The target is a helix-turn-helix domain protein from Micrococcales.

Target sequence: MLTTVRELGAALRDARRASGLSQEALAERAGVSRPWLSRLETAANPGAELRKVLDVLTALGLAVKLGPSPKPAFDDDTDPFADMFGDQT

Starting nanobody, numbered sequentially along the chain: QVQLVESGGGLVQPGGSLRLSCAASGSISSIAYMGWYRQAPGKQRELVAHILSNGNTIYADSVKGRFTISRDNAKNTVYLQMNSLKPEDTAVYYCNEKQLRERGGIITYNPEWDSWGQGTQVTVSS

Computed backbone of the complex, before any changes:
Amino acid sequence: MLTTVRELGAALRDARRASGLSQEALAERAGVSRPWLSRLETAANPGAELRKVLDVLTALGLAVKLGPSPKPAFDDDTDPFADMFGDQT
Amino acid sequence: QVQLVESGGGLVQPGGSLRLSCAASGSISSIAYMGWYRQAPGKQRELVAHILSNGNTIYADSVKGRFTISRDNAKNTVYLQMNSLKPEDTAVYYCNEKQLRERGGIITYNPEWDSWGQGTQVTVSS
């Protein structure tokens, strides 16, 4: 995961498009403004409020599930790149 | 793969009611959105209703208050109850399943992953 905020924004846009909602309609259902939602979808607001993000997810029938962080480059315990990415969860 | 079979279409007078059914079989995703689209002759296919994985419903403005989408999870079947039908509701109605896919904890969607039924004709005519 190189850009978690960017991937979240793209995933939200994909789910919104699948639902058939416009940005305006989703924003209304989630209790956010359309400009705020547009910035979330394009990763232009990396400090977006967590409550609002969760409200958008709920309006799309999605939720957060916590899981182990995936390794970025290698699949063993001696990953030589572990320090380059820092804490990714 | 998901296969979708619609039923319940037909000819009805204005003000009448119909109930469409869409039975889904195959590898159905637990996070799929299911719904109904319609296409009248010479027009683009348009959304009628969706039901989301958590049960939330979405309706086109032109059908709000008249149409109701519902789902029977035990039968993997989605219904569209159409009341107060109007001549402008005349169209081929298609069941649709939109697959949300998870990759590394990230949801993605591509329209090419959609499943479509073959359509059922609804005709509202006096």

All structures and outcomes here are computed rather than measured, so real binding may differ.

## Variant 1: T108→L

The binder's T108, in CDR3, only grazes target D14. Is the T108→L variant a gain, a loss, or neutral for predicted binding?

Result: A loss. The model cannot place this variant reliably on the target. Threonine's compact, branched shape may suit the loop better than the longer leucine does. The starting design remains the parent sequence, the best so far and the basis for the next swap.

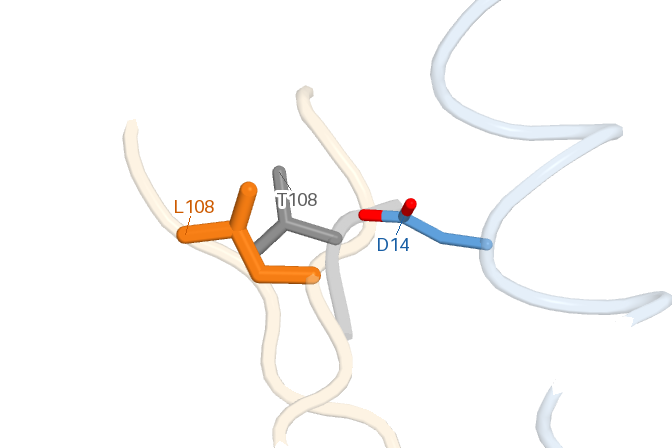
T108→L beside target D14, with the old side chain in gray, the new one in orange and the target in blue. These views use one predicted model apiece and draw its polar contacts as dashes; the text follows the consensus of the predictions, so the two can differ.

## Variant 2: H50→N

In CDR2, the binder's H50 rests against target S19 and hydrogen-bonds to its backbone. For predicted binding, is H50→N an upgrade or a downgrade?

Result: Neither; a sideways move. Asparagine keeps the hydrogen bond but gives up the packing, which suggests that the ring itself adds little. The parent sequence keeps H50.

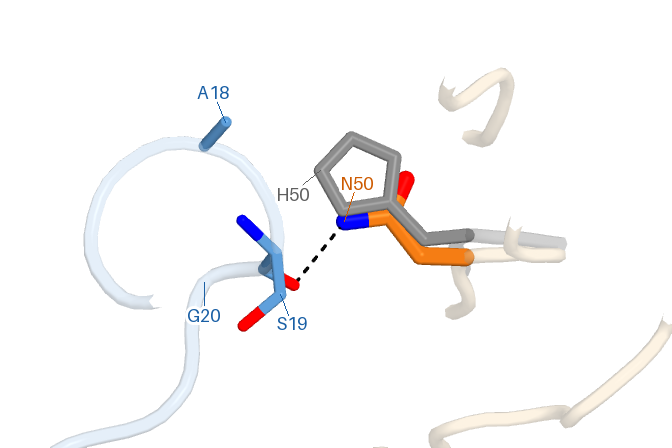
H50→N near target A18, S19 and G20.

## Variant 3: Y33→F

The binder's Y33, in CDR1, lies against target A18 and S19 and hydrogen-bonds to the backbone of target L60. Would Y33→F be a predicted step backward?

Result: Yes, modelled binding worsens, and no dependable complex emerges. Phenylalanine keeps the ring but lacks the hydroxyl, so the bond to L60 probably helps anchor the binder. Y33 stays.

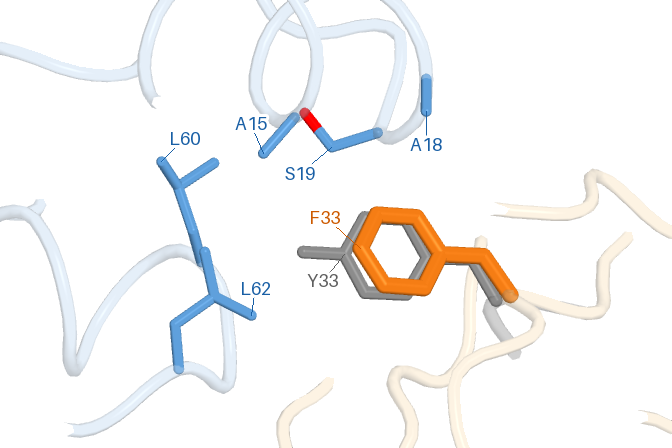
Y33→F among target A15, A18, S19, L60 and L62.

## Variant 4: I106→L

The binder's I106, in CDR3, touches target M1 and E7. Would you label I106→L a gain, a loss, or neutral for computed binding?

Result: Neutral. The variant's position on the target is uncertain, so its contacts cannot explain the tie. Two hydrophobic side chains of equal size may serve about equally here. The swap is not carried forward.

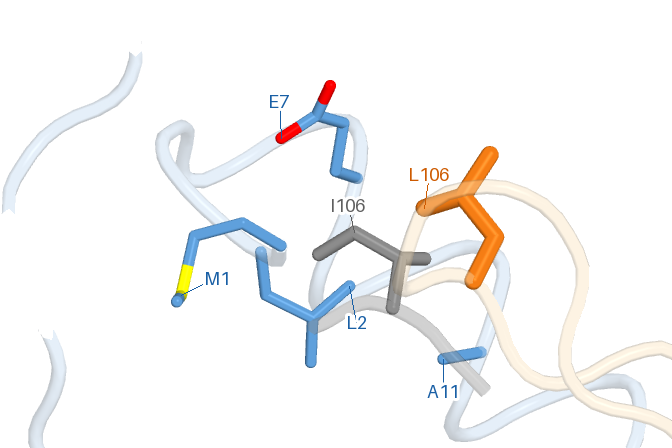
I106→L near target M1, L2, E7 and A11.

## Variant 5: K98→I and G104→D

In the binder's CDR3, K98 leans on target A18, while G104 just brushes target M1. Is K98→I with G104→D an expected upgrade or downgrade for binding?

Result: A predicted downgrade, with no clear binding arrangement. The pair removes a positive charge, adds a negative one and replaces a flexible glycine. Any of these could unsettle the loop, and neither swap is kept.

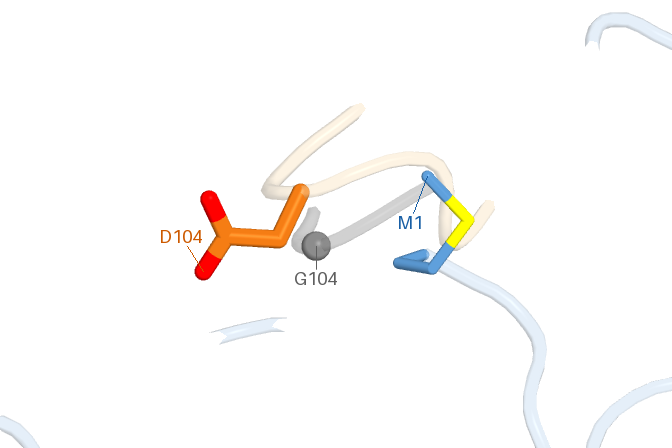
G104→D beside target M1.

## Variant 6: Y33→N, G104→D and Y109→Q

The binder's Y33 contacts target A18, S19 and L60, and its G104 skims target M1. Its Y109 lies against target D14 and A18, with a backbone hydrogen bond to D14. Would Y33→N, G104→D and Y109→Q together be a step backward in the model?

Result: Yes, predicted binding weakens, and the binder has no settled placement. Smaller amides may fail to cover the helix around target A18 as the aromatic rings do, though no swap is isolated. The parent sequence stands.

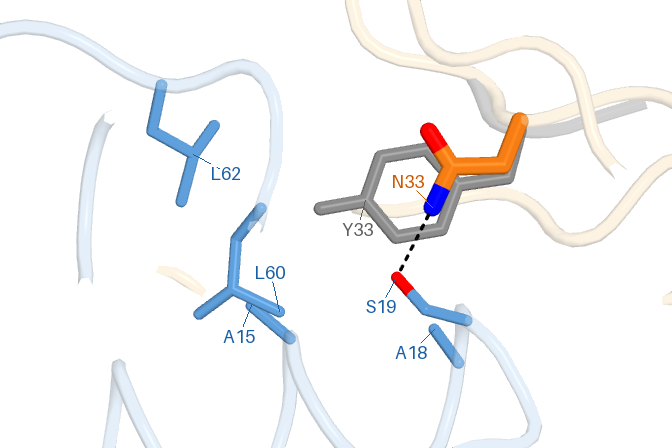
Y33→N among target A15, A18, S19, L60 and L62.

## Variant 7: G105→W and I107→A

In the binder's CDR3, G105 has no consistent contact with the target, and I107 only grazes target A11. Is G105→W with I107→A a gain, a loss, or neutral for predicted binding?

Result: A gain. W105 lies across target T4, E7 and L8 and hydrogen-bonds to E7, while A107 still only grazes A11. Elsewhere, binder I106 now packs against target A11, and binder Y109 loses its backbone bond to target D14.

Tryptophan offers a broad ring to cover this helical surface and an NH that can donate a hydrogen bond. That is a plausible explanation, although the smaller residue at 107 may also help. Both swaps enter the parent sequence.

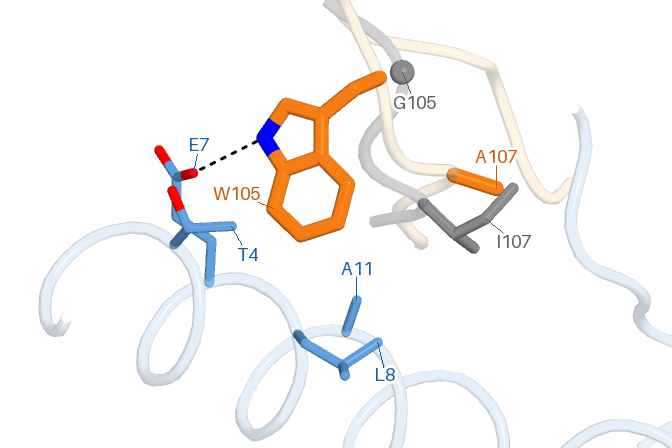
G105→W and I107→A with target T4, E7, L8 and A11.

## Variant 8: L52→I, N56→L and I58→L

In the binder's CDR2, L52 touches target L60, N56 hydrogen-bonds to the backbone of target T58, and I58 sits against target S19 and L21. For modelled binding, do L52→I, N56→L and I58→L make an upgrade or a downgrade?

Result: A downgrade. The complex is too uncertain to show new contacts. Leucine at 56 cannot make a side-chain hydrogen bond, and moving the branch points at 52 and 58 may spoil a close fit. All three swaps are dropped.

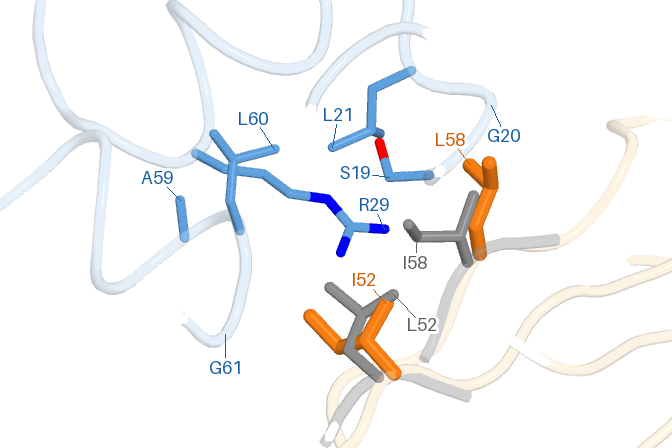
I58→L and L52→I near target S19, L21, L60 and G61.

## Variant 9: Y33→K

The binder's Y33 still bridges target A18 and S19 to the backbone of target L60. Would Y33→K be a predicted step backward?

Result: Yes, a large one, and the model finds no convincing fit. A flexible, charged lysine probably cannot replace a flat ring that holds a hydroxyl in position. Together with the phenylalanine result, this suggests that both parts of tyrosine matter. Y33 is retained.

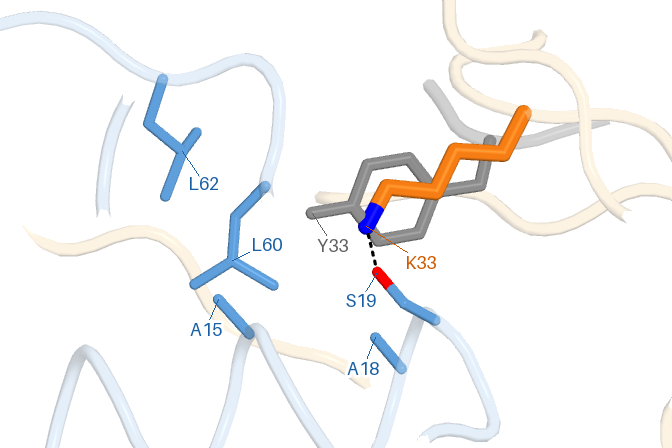
Y33→K among target A15, A18, S19, L60 and L62.

## Variant 10: I58→W and K98→L

The binder's I58 meets target S19 and L21, and its K98 meets target A18. Would you label I58→W with K98→L a gain, a loss, or neutral for expected binding?

Result: A large predicted loss, leaving the binder's placement unresolved. Tryptophan may be too bulky beside L21, or leucine may lack the reach or charge that lysine supplies. The two effects cannot be separated, and the parent sequence is unchanged.

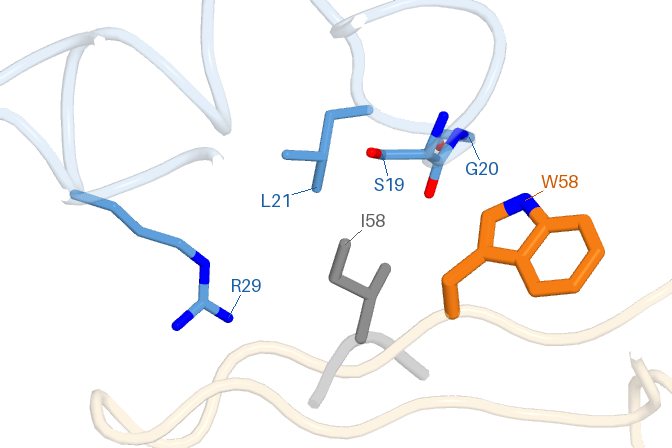
I58→W near target S19, G20, L21 and R29.

## Variant 11: K98→F

Here the binder's K98, resting on target A18, changes alone. For predicted binding, is K98→F an upgrade or a downgrade?

Result: A steep downgrade, with no trustworthy interface to inspect. Isoleucine, leucine and phenylalanine at 98 have all appeared in poorer variants, though only phenylalanine is tested alone. The position seems to need lysine's charge or its slender, flexible chain, and K98 stays.

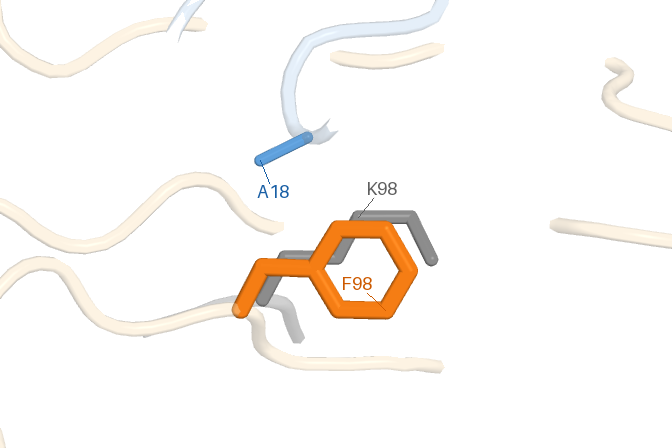
K98→F beside target A18.

## Variant 12: A32→I

The binder's A32 sits next to Y33 in CDR1 and makes no lasting contact with the target. Would A32→I be a step backward in the model?

Result: No, a large step forward in predicted binding. I32 reaches L62 in a target loop. Binder Y33 also gains a hydrogen bond to the backbone of target A15, and binder W105 now rests on target P70.

Isoleucine probably bridges a gap that alanine is too short to span, pairing with a hydrophobic leucine and perhaps seating the whole binder more snugly. The swap joins the parent sequence.

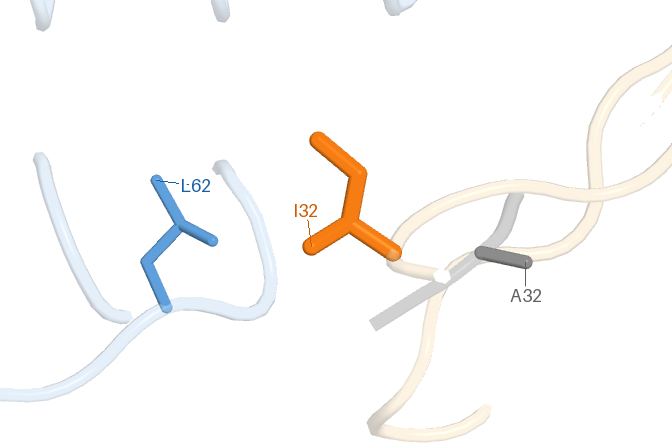
A32→I beside target L62.

## Variant 13: N54→D and N56→L

In CDR2, the binder's N54 hydrogen-bonds to the backbone of target T58 and touches target G61. Its N56 now only skims target T58 and A59. Is N54→D with N56→L a gain, a loss, or neutral for computed binding?

Result: A loss. D54 still touches G61 but loses the bond to T58, while L56 settles against A59. Binder I32 loses target L62, and binder Y33 loses its bond to target A15.

Aspartate lacks asparagine's donor NH₂, which could explain the missing T58 bond, although either swap might shift CDR1. Neither is adopted.

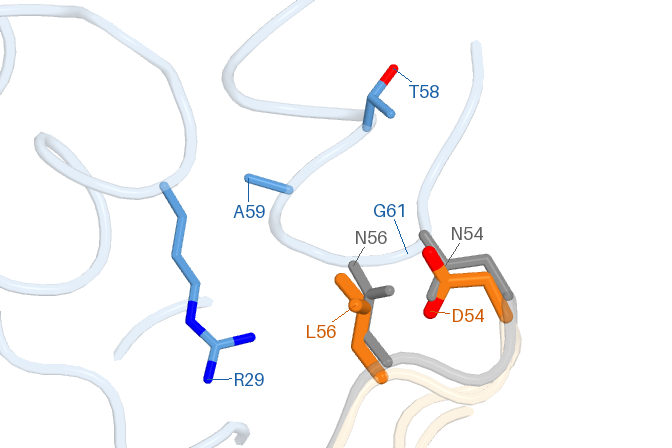
N54→D and N56→L with target R29, T58, A59 and G61.

## Variant 14: G104→L

The binder's G104, next to W105, now lightly brushes target P70. For modelled binding, is G104→L an upgrade or a downgrade?

Result: A major downgrade. Leucine finds no consistent partner on the target, but so small a contact change hardly explains the drop. Glycine may allow a backbone turn that positions W105. The parent sequence keeps G104.

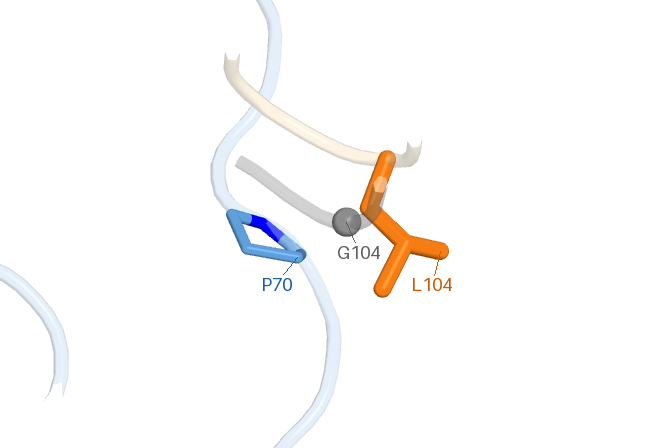
G104→L near target P70.

## Variant 15: I58→T, L100→I and A107→Q

The binder's I58 presses against target S19 and L21. Its L100 and A107 make only glancing contact with target L62 and A11, respectively. Would I58→T, L100→I and A107→Q be a predicted step backward?

Result: Yes, expected binding worsens sharply, and the model cannot settle on a complex. A smaller, more polar threonine may cover L21 poorly, but the two CDR3 swaps could also contribute. None is carried forward.

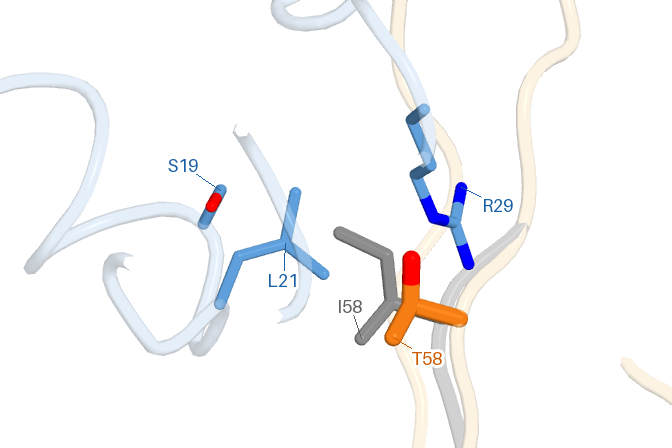
I58→T overlaid on the parent's pose, with target S19, L21 and R29.

## Variant 16: Y33→E, W105→P and Y109→F

The binder's Y33 bonds to the backbone of target A15 and L60 and covers A18 and S19. Its W105 contacts target T4, E7 and P70, hydrogen-bonding to E7, and its Y109 touches target A18. Are Y33→E, W105→P and Y109→F together a gain, a loss, or neutral for predicted binding?

Result: A heavy loss, with no credible bound arrangement. The rings at 33 and 105 disappear together, and proline may also distort CDR3. The effect of Y109→F cannot be read separately. The parent sequence stands.

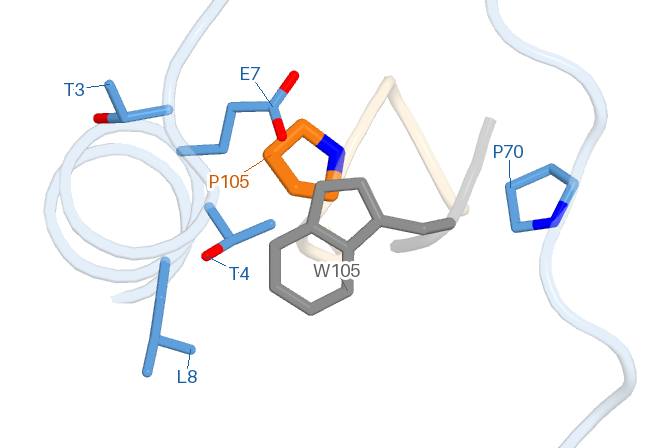
W105→P overlaid on the parent's pose, with target T3, T4, E7, L8 and P70.

## Variant 17: Y33→K, I58→R and G104→Q

The binder's Y33 engages target A15, A18, S19 and L60. Its I58 meets target S19 and L21, and its G104 grazes target P70. For computed binding, do Y33→K, I58→R and G104→Q make an upgrade or a downgrade?

Result: A severe downgrade, and the interface is left undefined. Y33→K alone is already very costly in an earlier parent sequence. A charge beside hydrophobic L21 and the removal of glycine may add to the problem. All three swaps are discarded.

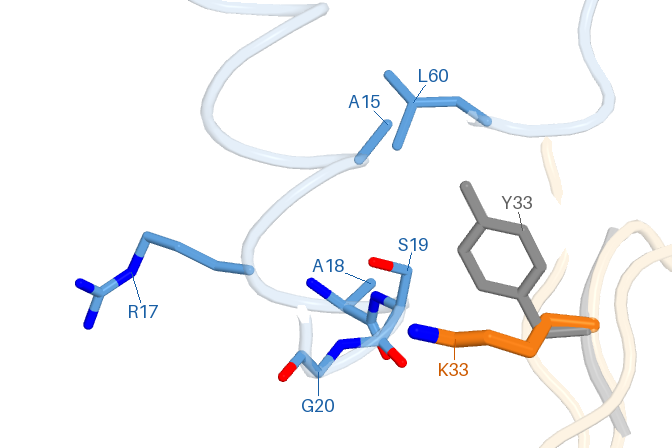
Y33→K overlaid on the parent's pose, near target A15, A18, S19 and L60.

## Variant 18: I32→F, N54→V and L100→Y

The binder's I32 rests on target L62, which its L100 just reaches. Its N54 bonds to the backbone of target T58 and touches target G61. Would I32→F, N54→V and L100→Y be a step backward in the model?

Result: Yes, predicted binding falls a long way, and no reliable contacts can be assigned. Valine's side chain cannot make the T58 bond, and two new rings may crowd L62. The parent sequence is unchanged.

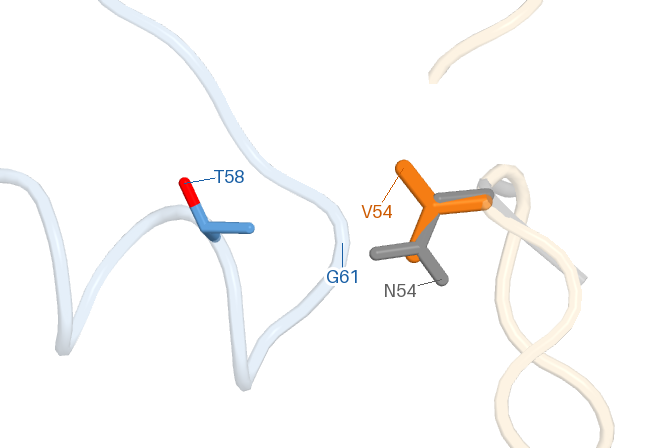
N54→V overlaid on the parent's pose, with target T58 and G61.

## Variant 19: S53→N, T108→V and N110→D

In CDR2, the binder's S53 hydrogen-bonds to the backbone of target G61. In CDR3, its T108 skims target A11, and its N110 has no regular target contact. Would you label S53→N, T108→V and N110→D a gain, a loss, or neutral for predicted binding?

Result: A gain, though the contacts do not explain it. N53 only brushes G61, without the hydrogen bond, V108 still skims A11, and D110 remains unengaged. Binder N54 also stops packing against target G61.

Valine preserves threonine's branched shape, unlike the leucine tried earlier, so it may suit the loop, but no single swap can be credited. All three are kept.

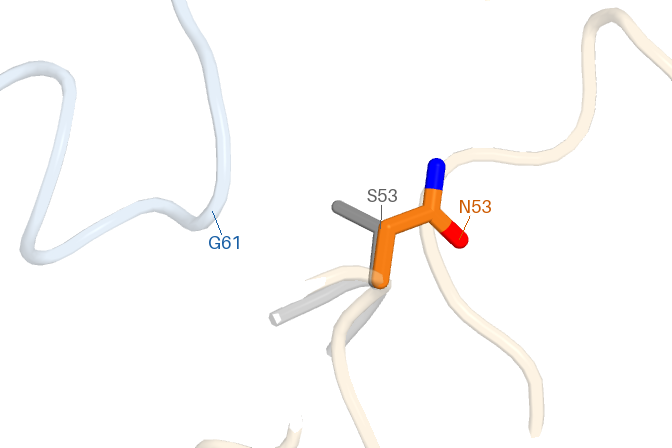
S53→N beside target G61.

## The best design

Variant 19 is the best overall. It carries A32→I, S53→N, G105→W, I107→A, T108→V and N110→D. Its predicted binding is far better than the starting design's, and its interface is modelled with confidence.

Final sequence: QVQLVESGGGLVQPGGSLRLSCAASGSISSIIYMGWYRQAPGKQRELVAHILNNGNTIYADSVKGRFTISRDNAKNTVYLQMNSLKPEDTAVYYCNEKQLRERGWIAVYDPEWDSWGQGTQVTVSS

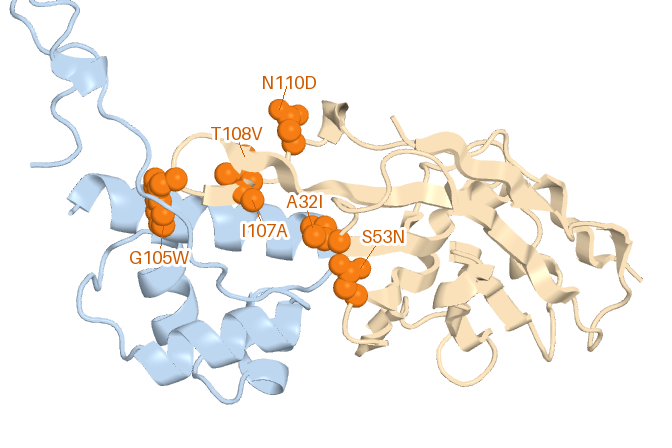
The final complex, with the target in pale blue, the binder in pale orange and the side chains that differ from the start as orange spheres.

## What this target wants from a binder

In CDR1, the predictions favor tyrosine at 33, with its ring against target A18 and S19 and hydrogen bonds to the backbone of target A15 and L60. Beside it, they favor a medium-sized hydrophobic residue, isoleucine, at 32 to reach target L62.

In CDR2, the favored side chains are hydrogen-bond donors facing the target's backbone: histidine or asparagine at 50 for S19, and asparagine at 54 for T58. Aliphatic residues supply the packing, with binder L52 on target L60 and G61 and binder I58 on target S19 and L21. The backbone of binder T57 also bonds to target R29. Positions 52, 54 and 58 change only in combinations, so their individual needs are less certain.

In CDR3, the predictions favor tryptophan at 105, introduced together with alanine at 107, to cover target T4, E7, L8 and P70. They also favor glycine at 104, an aliphatic residue at 106 next to target L8, and binder K98 and Y109 against target A18.

The predictions argue against replacing the binder's Y33, even with phenylalanine, making 98 hydrophobic, adding a side chain at 104, or putting leucine at 108. Every combination that replaces I58 or removes the donor at 54 also fares worse. Extra bulk appears most useful where a small binder residue faces target surface that is within reach and still uncovered.